# Editing an antibody Fv against an iron-sulfur cluster assembly accessory protein

The starting design was an antibody Fv modelled against an iron-sulfur cluster assembly accessory protein from Nitrospirota.

Target: MDATTTYPVVLTGNAIKEVKRIMSDNKIAGGGLRIGVTGGGCAGFTYTLNFDNEVRSDDQTYEVEGIKVIIDMKSALYLHGTTVDYTSGLTGGGFRFINPQAKGSCGCGSSFTA

Starting design: VH: QVQLVQSGAEVKKPGSSVKVSCKASGYIFPFYVMHWVRQAPGQGLEWIGYIYPGMGKAEYNQKFKDKATITADESTNTAYMELSSLRSEDTAVYYCAREDYVLDYWGQGTLVTVSS VL: DIQMTQSPSTLSASVGDRVTITCSASSSVRFLHWYQQKPGKAPKLLIYTASNLASGVPARFSGSGSGTEFTLTISSLQPDDFATYYCHQDDGLSFTFGQGTKVEVK

Computed backbone of the complex, before any changes:
Amino acid sequence: MDATTTYPVVLTGNAIKEVKRIMSDNKIAGGGLRIGVTGGGCAGFTYTLNFDNEVRSDDQTYEVEGIKVIIDMKSALYLHGTTVDYTSGLTGGGFRFINPQAKGSCGCGSSFTA
Amino acid sequence: QVQLVQSGAEVKKPGSSVKVSCKASGYIFPFYVMHWVRQAPGQGLEWIGYIYPGMGKAEYNQKFKDKATITADESTNTAYMELSSLRSEDTAVYYCAREDYVLDYWGQGTLVTVSS
Amino acid sequence: DIQMTQSPSTLSASVGDRVTITCSASSSVRFLHWYQQKPGKAPKLLIYTASNLASGVPARFSGSGSGTEFTLTISSLQPDDFATYYCHQDDGLSFTFGQGTKVEVK
């Protein structure tokens, strides 16, 4: 696997466990975790997570505890230094993004202002 | 194979509303952002907004904030866009499109005609 | 919002011609894509991130540019290439398409 000298996104142990659970439950073999952002919102950017087999020529890829992480060139710019965590509880489970570049977020934590 | 199948054409009177559906198959629906884009007759493409079904998050082009409401139903893998207070200027083909960095799969389009 | 202006709006060409379409942005754009649309069909991705060909796109298509100026080139026009072409920027808080360039038979 080809890793860059920079790792824009860090996964916590809780996030890793949940990613592995989702992949197992959905029988996703050989795929990777694509972490990204999309624009066009009231808070500016929305974080995205999906499971993708395709790596494009301008993607960054690296491995975290058996998980192939894929980040496109645009997303790497906005996500650098971000920690992805997972929280479970009575309010429902969810991935949480701790992004030092974010200047604000909506109440759900799924979007941010850069 | 990824497929987006939209509801059929609609003819509406000014002042009414319409709800367009986009049924997705061939991928895990909640994990991908779904966009809505319109194209008025003889005109270019105009972005309306999107929904991220897994997070229940909809975002809008400011121009359409008071016109469009975008929702999704994960149990049927279907995205919806409702247009309110229709005017003749809203006559267009409305597309749904999946985002995976780019808009990689598009529905066939739904023509909404608004005339008196 | 970043405004995307395509030139020309309409282009008449013959099979075998070299076709060049430009897209100008009102401010700097880092992530620009090109889409092809045939009458009655949804758009189809052609080029992503200015210069990368999408899967299955013939090598006669190429893209270049950065900042505010981007170019789509068809090196030798084929009958299947008569269509409308759109640039699309995805570099910030909005998603903006150019107004389109229709390539039609001379």
């Amino acid at each position: 696997m080809d890793a860059t000298t920079t790792y824009p996104v860090v996964l916590t142990g809780n996030a890793i466990k949940e990613v592995k659970r989702i992949m197992s439950d959905n029988k996703i073999a050989g795929g990777g975790l694509r972490i990204g952002v999309t624009g066009g919102g009231c808070a500016g950017f929305t974080y995205t997570l999906n499971f993708d087999n395709e790596v494009r020529s301008d993607d960054q890829t690296y491995e975290v505890e058996g998980i192939k992480v894929i980040i496109d060139m645009k997303s790497a710019l906005y996500l650098h230094g971000t920690t992805v965590d997972y929280t479970s509880g009575l309010t429902g489970g969810g991935f949480r993004f701790i992004n030092p570049q974010a200047k604000g977020s909506c109440g759900c934590g799924s979007s941010f202002t850069a | 194979q990824v497929q987006l199948v939209q509801s059929g054409a609609e003819v509406k009177k000014p002042g009414s509303s319409v709800k367009v559906s986009c049924k997705a198959s061939g991928y895990i629906f909640p994990f991908y952002v779904m966009h809505w884009v319109r194209q008025a007759p003889g005109q270019g493409l105009e972005w309306i907004g999107y929904i991220y079904p897994g997070m229940g998050k909809a975002e809008y082009n400011q121009k359409f904030k008071d016109k469009a409401t975008i929702t999704a139903d994960e149990s049927t893998n279907t995205a919806y866009m409702e247009l309110s207070s229709l005017r003749s200027e809203d006559t267009a083909v409305y597309y749904c499109a999946r985002e995976d960095y780019v808009l990689d799969y598009w529905g066939q389009g739904t023509l909404v005609t608004v005339s008196s | 919002d970043i405004q995307m202006t395509q030139s020309p709006s309409t282009l008449s060409a013959s099979v075998g011609d070299r076709v060049t379409i430009t897209c100008s942005a009102s401010s700097s754009v880092r992530f620009l894509h090109w889409y092809q649309q045939k009458p009655g069909k949804a758009p189809k991705l052609l080029i992503y991130t200015a210069s990368n060909l999408a899967s299955g796109v013939p090598a006669r298509f190429s893209g270049s540019g950065s900042g505010t100026e981007f170019t789509l080139t068809i090196s030798s026009l084929q009958p299947d290439d008569f269509a409308t072409y759109y640039c699309h920027q995805d570099d910030g808080l909005s998603f903006t398409f150019g107004q389109g360039t229709k390539v039609e038979v001379k």

Every structure and outcome here reflects a model's prediction of the interface, and none was measured. Binder residues carry H: (heavy chain) or L: (light chain), while target residues have no prefix. Numbering is sequential along each chain.

The heavy chain lay across the target's strands. H:Phe31 rested against Ile22, Asn50 and Phe51, while H:Tyr32, H:Tyr50 and H:Tyr52 hydrogen-bonded to the target's backbone. The light chain reached the glycine-rich loop around Gly40, the polar loop from Arg56 to Asp58, and the helix bearing Lys74.

## Trial 1: H:D100T

In CDR-H3, H:Asp100 formed a salt bridge with Arg34 and a backbone hydrogen bond to Arg56, but sat near the like-charged Asp52. Threonine ranked higher and was carried forward.

It hydrogen-bonded to Arg56, and H:Phe31 gained a backbone bond to Asn50. Relieving the repulsion probably outweighed losing the salt bridge.

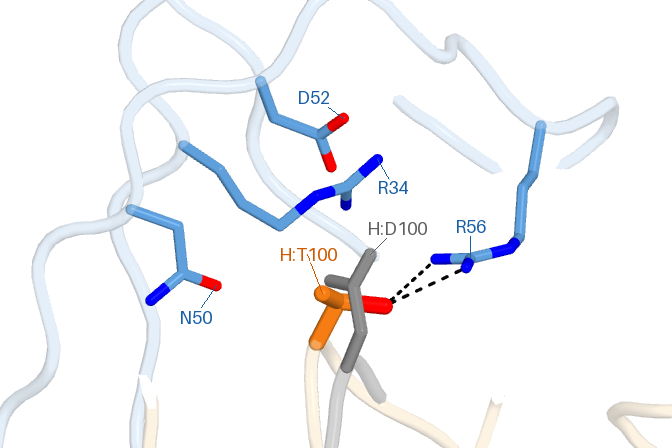
H:D100T beside Arg34, Asp52 and Arg56, with the old side chain gray, the new one orange and target residues blue. Dashes in these pictures mark polar contacts in a single prediction; the discussion ignores those that don't recur across predictions.

## Trial 2: H:Y52D + L:G92S

H:Tyr52 in CDR-H2 lay against Thr48 and bonded to the Leu49 backbone, while L:Gly92 in CDR-L3 shared a backbone hydrogen bond with Gly40. The pair ranked far lower than the best design so far.

No reliable placement emerged. Aspartate probably could not cover the strand as tyrosine had, though neither edit was tested alone.

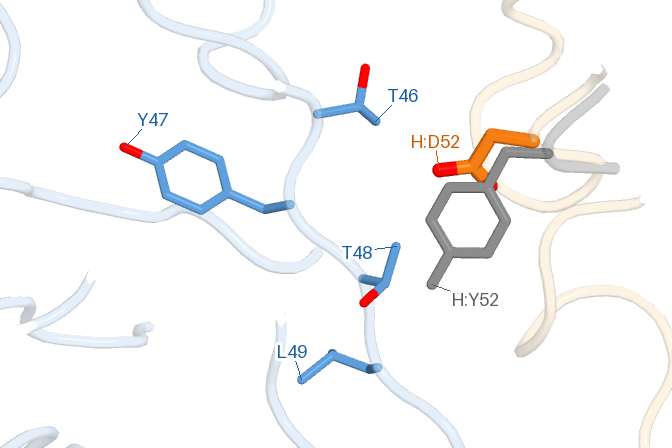
H:Y52D beside the target strand from Thr46 to Leu49.

## Trial 3: H:Y50T

H:Tyr50 in CDR-H2 touched Thr38 and hydrogen-bonded to Thr46 and the Gly39 backbone. With threonine there, the design ranked far lower.

Its position on the target became uncertain. A short, branched side chain probably left empty the space that the ring had filled.

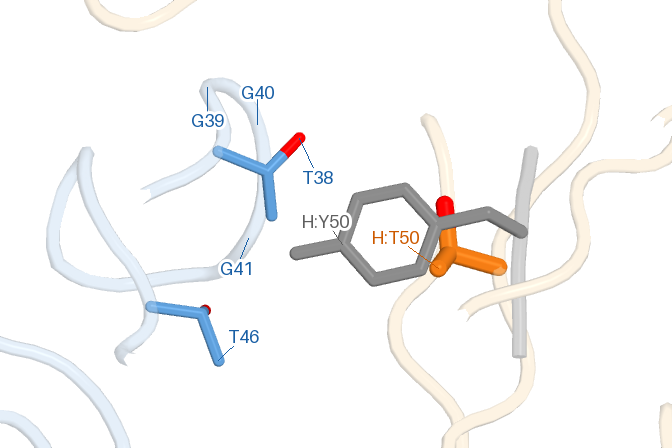
H:Y50T with Thr38, Gly39 and Thr46.

## Trial 4: H:Y50F + L:Y48S

This trial removed the hydroxyl of H:Tyr50 and shortened framework residue L:Tyr48, which contacted Arg56 and Asp58 and bonded to Ser57. The ranking was about unchanged, and neither edit was kept.

H:Phe50 pressed against Thr38 and Gly40, and L:Ser48 hydrogen-bonded to Asp58. Set beside the threonine result, this suggested that the ring of H:Tyr50 mattered more than its hydroxyl.

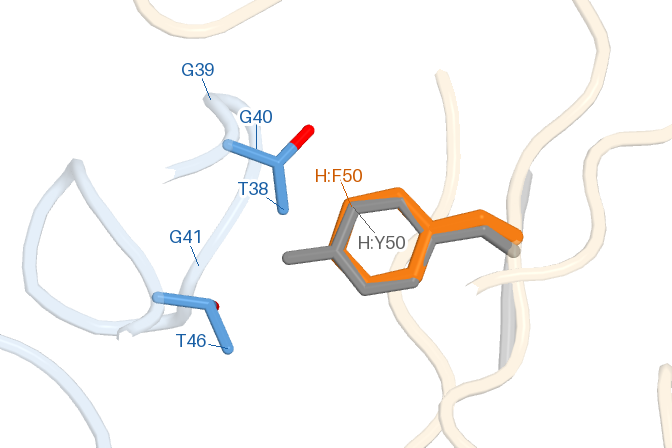
H:Y50F with Thr38, Gly40 and Thr46.

## Trial 5: H:E59Q + L:R30H

H:Glu59 in CDR-H2 touched Gly40 and Gly41 and bonded to the Cys42 backbone. L:Arg30 in CDR-L1 leaned on Leu77. The variant ranked about level and was set aside.

H:Gln59 retained only Gly41, and L:His30 made no lasting contact, so the lost interactions apparently contributed little.

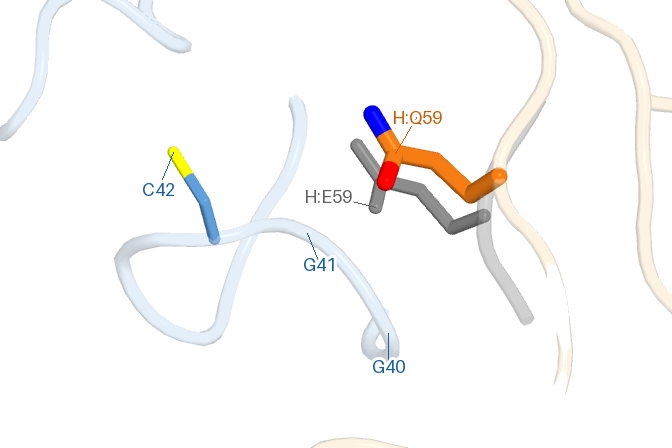
H:E59Q beside Gly40, Gly41 and Cys42.

## Trial 6: H:V33P + H:D104T + L:T49N

H:Val33 in CDR-H1 grazed Thr38 and Thr48, and H:Asp104 in CDR-H3 paired with Arg56. L:Thr49 in CDR-L2 bonded to Asp58 and touched Met73. Together the edits ranked far lower.

The complex could not be modelled with confidence. Proline may have distorted its loop, or the lost salt bridge may have mattered, but the causes were inseparable.

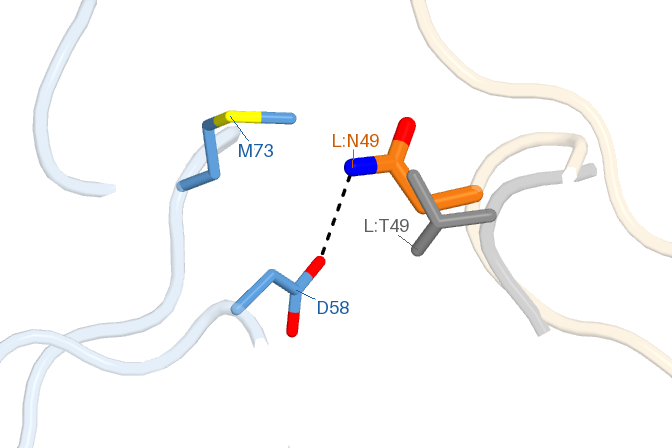
L:T49N with Asp58 and Met73.

## Trial 7: H:I28K + H:Y32F + L:G92S

In CDR-H1, H:Ile28 contacted Asn26, Ile28 and Phe51, while H:Tyr32 touched Asn50 and bonded to the Phe51 backbone. L:Gly92 bonded to Gly40. This combination ranked lower.

H:Lys28 bonded to the Asn26 backbone but left Phe51. H:Phe32 touched Asn50 and Asp52 without the old hydrogen bond, and L:Ser92 only brushed Gly39. Any of these losses could have contributed.

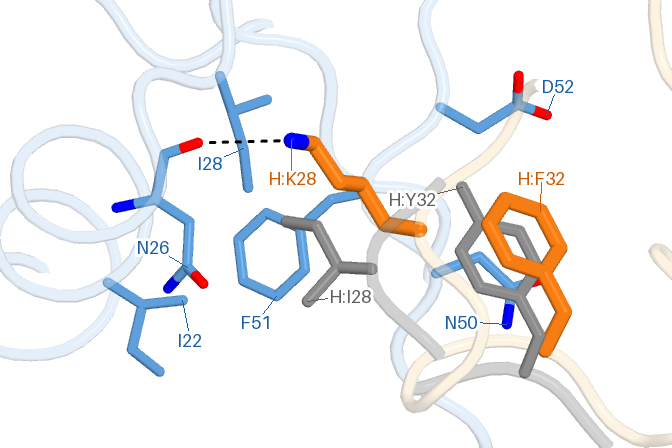
H:I28K + H:Y32F with Asn26, Ile28, Asn50 and Phe51.

## Trial 8: H:F31L + H:Y50Q + L:D91L

H:Phe31 in CDR-H1 nestled among Ile22, Leu49 and Phe51, H:Tyr50 covered Thr38, and L:Asp91 in CDR-L3 skimmed Tyr78. Replacing all three ranked far lower.

No dependable binding arrangement was predicted. Removing two aromatic rings was a plausible cause, although no single edit could be blamed.

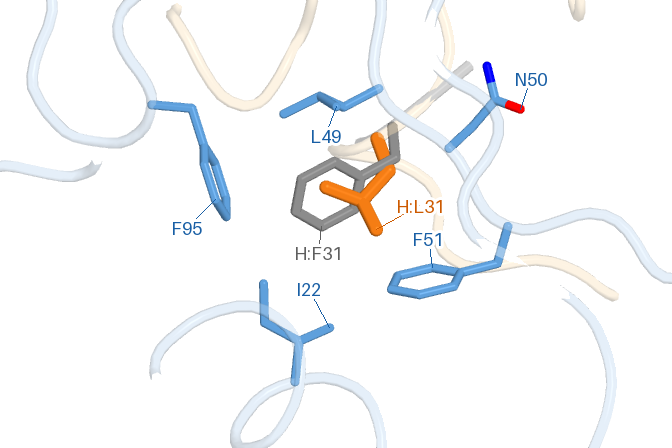
H:F31L with Ile22, Leu49 and Phe51.

## Trial 9: L:D90N + L:G92L

In CDR-L3, L:Asp90 held Lys74 through a salt bridge and a backbone hydrogen bond, while L:Gly92 offered only its backbone to Gly40. The variant ranked higher and became the best design so far.

L:Asn90 kept only the backbone bond. L:Leu92 reached Val37, Thr38, Gly39, Phe45 and Tyr78. Covering this partly hydrophobic patch was the likelier benefit, but the leucine was never tested alone.

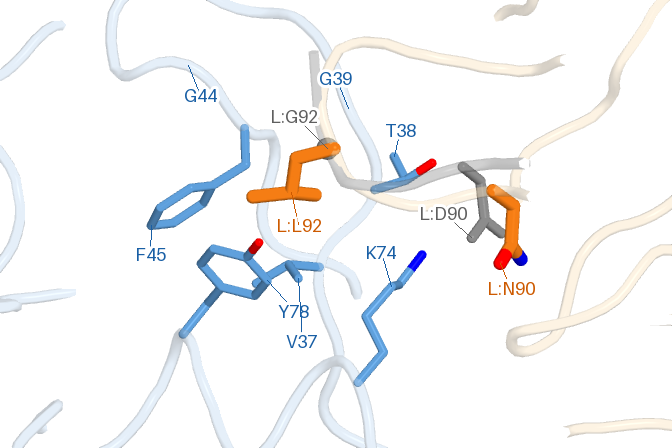
L:D90N + L:G92L with Val37, Phe45, Lys74 and Tyr78.

## Trial 10: L:F31E + L:A54E

L:Phe31 in CDR-L1 lay on Met73, Lys74 and Leu77, whereas L:Ala54 in CDR-L2 had no stable partner. The two glutamates left the ranking about where it was, so the best design so far stood.

L:Glu31 formed a salt bridge with Lys74, and L:Glu54 one with Arg56. Lost hydrophobic contact and the nearness of L:Glu31 to Asp58 and Asp72 may have cancelled those gains.

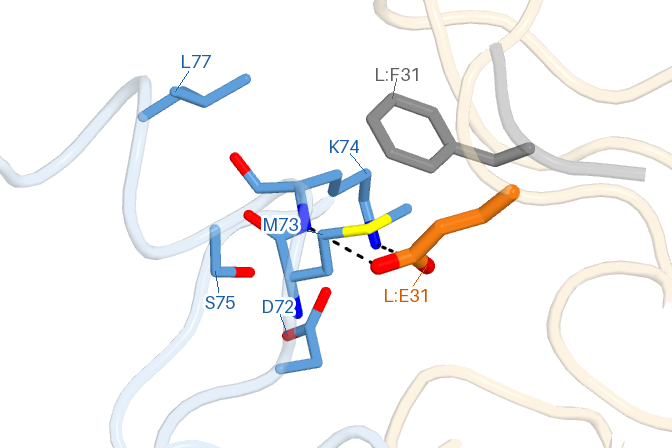
L:F31E with Asp72, Met73, Lys74 and Leu77.

## Trial 11: H:I28L + L:F31E + L:A54E

The same glutamates replaced L:Phe31 and L:Ala54, now with leucine in place of H:Ile28, which touched Asn26, Ile28 and Phe51. This version ranked higher, and all three edits were carried forward.

Both salt bridges reappeared, H:Leu28 kept the same partners, and H:Tyr32 gained a hydrogen bond to Asn53. Only the leucine distinguished this variant from the previous one. Its shape may have let CDR-H1 settle better, but its effect without the glutamates remained unknown.

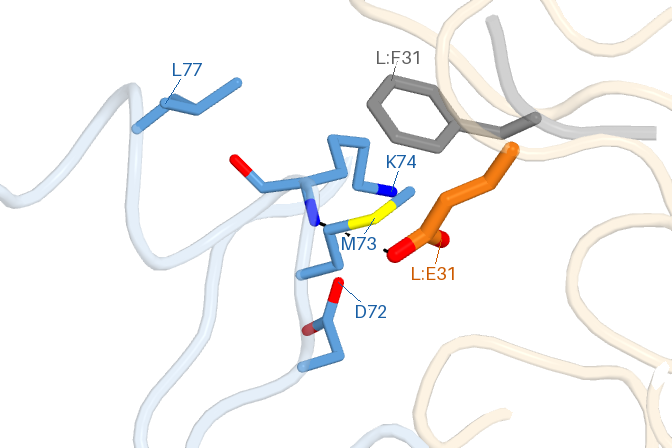
L:F31E beside Asp72, Met73 and Lys74.

## Trial 12: H:L28D + H:Y50W + L:Y48R

H:Leu28 touched Ile28 and Phe51, H:Tyr50 covered Thr38 and Gly39, and L:Tyr48 spanned Arg56 to Asp58. The result ranked far lower.

The prediction gave no trustworthy placement. Possible causes included a charge on a hydrophobic patch, an oversized ring, and an arginine facing Arg56.

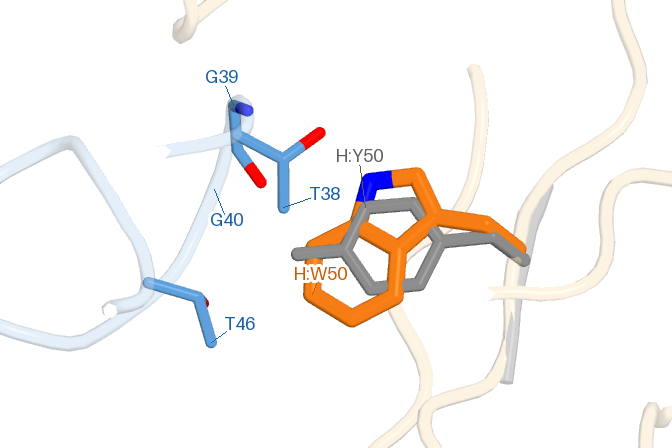
H:Y50W with Thr38, Gly39 and Thr46.

## Trial 13: H:V102W + L:Y48L + L:F95N

H:Val102 in CDR-H3 grazed Arg56, L:Tyr48 hydrogen-bonded to Ser57, and L:Phe95 in CDR-L3 lightly met Thr38 and Gly39. These edits ranked far lower.

H:Trp102 and L:Leu48 both contacted Arg56, and L:Asn95 just reached Gly39. The tyrosine's bonds to Ser57 vanished, as did those from H:Tyr32 to Asp52 and Asn53, suggesting a wider disturbance of the fit.

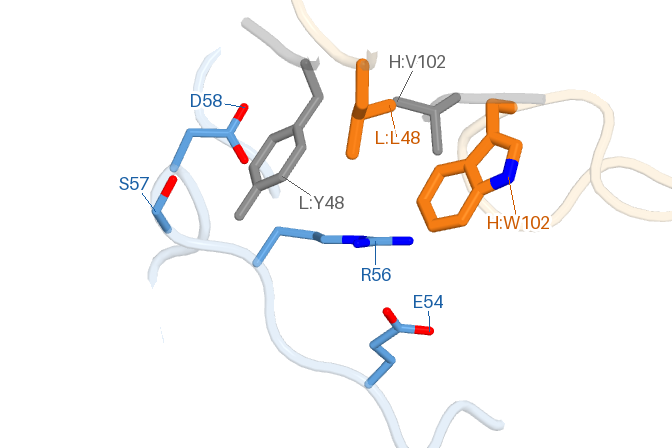
H:V102W + L:Y48L with Arg56, Ser57 and Asp58.

## Trial 14: H:L28V + H:Y32K + H:R98L

H:Leu28 reached Phe51, H:Tyr32 engaged the strand from Asn50 to Asn53, and H:Arg98 in CDR-H3 brushed Asn53. The edited design ranked far lower.

H:Val28 fell short of Phe51, H:Lys32 scarcely met Asn50, and H:Leu98 found no steady partner. Losing the tyrosine's packing and hydrogen bonds was a likely contributor, though it was not isolated.

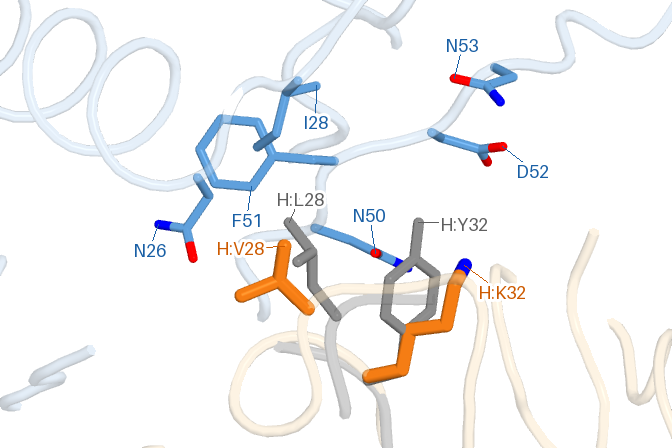
H:L28V + H:Y32K with Ile28, Asn50, Phe51 and Asn53.

## Trial 15: H:R98L + L:T49D + L:N90K

H:Arg98 made slight contact with Asn53, L:Thr49 bonded to Asp58, and the backbone of L:Asn90 bonded to Lys74. The trio ranked far lower.

The binder had no clear position. Repulsion was a reasonable guess, since the edits would have set aspartate beside Asp58 and lysine beside Lys74.

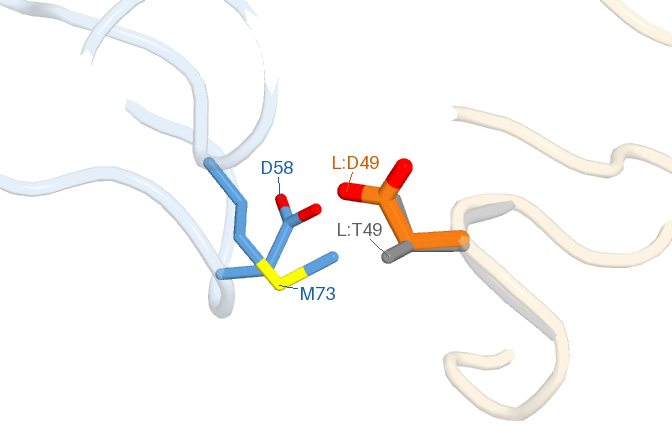
L:T49D with Asp58 and Met73.

## Trial 16: H:T100F + H:Y101G + L:N90D

H:Thr100 by now only skimmed Arg34, Asn50 and Asn53. Its neighbor H:Tyr101 contacted Arg34, Arg56, Asp58 and Asp72, and L:Asn90 bonded to Lys74. The variant ranked far lower.

H:Phe100 spread over Arg34, Asn50, Asp52 and Glu54, and L:Asp90 regained its salt bridge, but H:Gly101 merely grazed Lys74. The new contacts may not have compensated for a missing tyrosine and a more flexible loop.

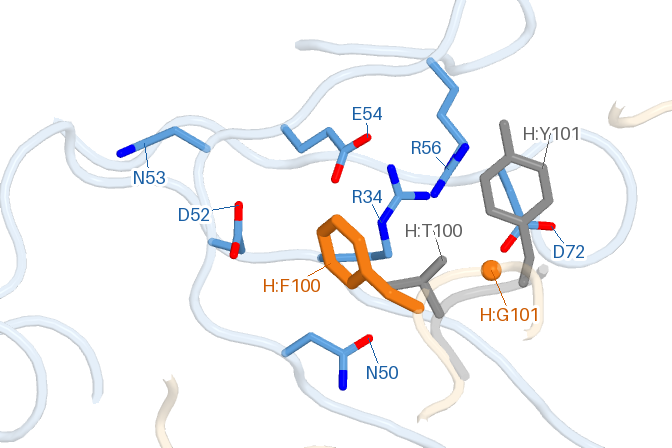
H:T100F + H:Y101G with Arg34, Asp52, Arg56 and Asp72.

## Trial 17: H:F31V + L:L92S

H:Phe31 sat against Ile22, Phe51 and Phe112, and L:Leu92 against Phe45 and Tyr78. With both shortened, the design ranked far lower.

No convincing complex was predicted. Both hydrophobic patches probably lost their cover, but the share of each edit was unknown.

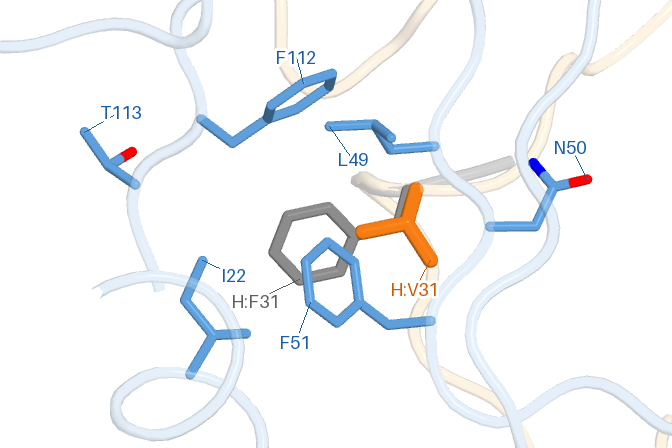
H:F31V with Ile22, Phe51 and Phe112.

## The final design: H:I28L + H:D100T + L:F31E + L:A54E + L:D90N + L:G92L

The best design overall came from trial 11. It ranked far higher than the start, and its interface was predicted with confidence.

Final design: VH: QVQLVQSGAEVKKPGSSVKVSCKASGYLFPFYVMHWVRQAPGQGLEWIGYIYPGMGKAEYNQKFKDKATITADESTNTAYMELSSLRSEDTAVYYCARETYVLDYWGQGTLVTVSS VL: DIQMTQSPSTLSASVGDRVTITCSASSSVRELHWYQQKPGKAPKLLIYTASNLESGVPARFSGSGSGTEFTLTISSLQPDDFATYYCHQNDLLSFTFGQGTKVEVK

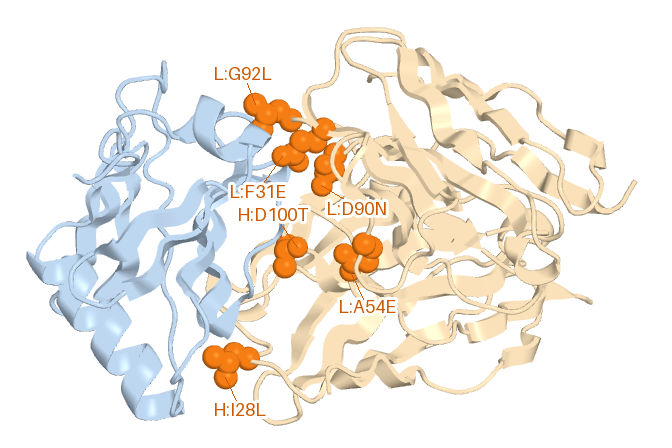
The final complex, with the target pale blue, the binder pale orange and side chains that differ from the start as orange spheres.

## What this target wanted from a binder

The predictions favored aromatic side chains along the target's strands. The clearest case was H:Tyr50, where phenylalanine appeared tolerable and threonine did not. H:Phe31, H:Tyr32, H:Tyr52 and H:Tyr101 also seemed to carry the interface, though that evidence came from combined edits. The favored designs placed leucines on hydrophobic patches, H:Leu28 by Ile28 and Phe51, and L:Leu92 by Phe45 and Tyr78.

The predicted value of a charge seemed to depend on its neighbors. Neutral H:Thr100 was preferred to aspartate near Asp52, and the salt bridges from L:Glu31 and L:Glu54 brought no clear gain by themselves. The predictions argued against stripping the central rings, and against combinations that shrank hydrophobic contacts or placed a positive charge beside Arg56 or Lys74.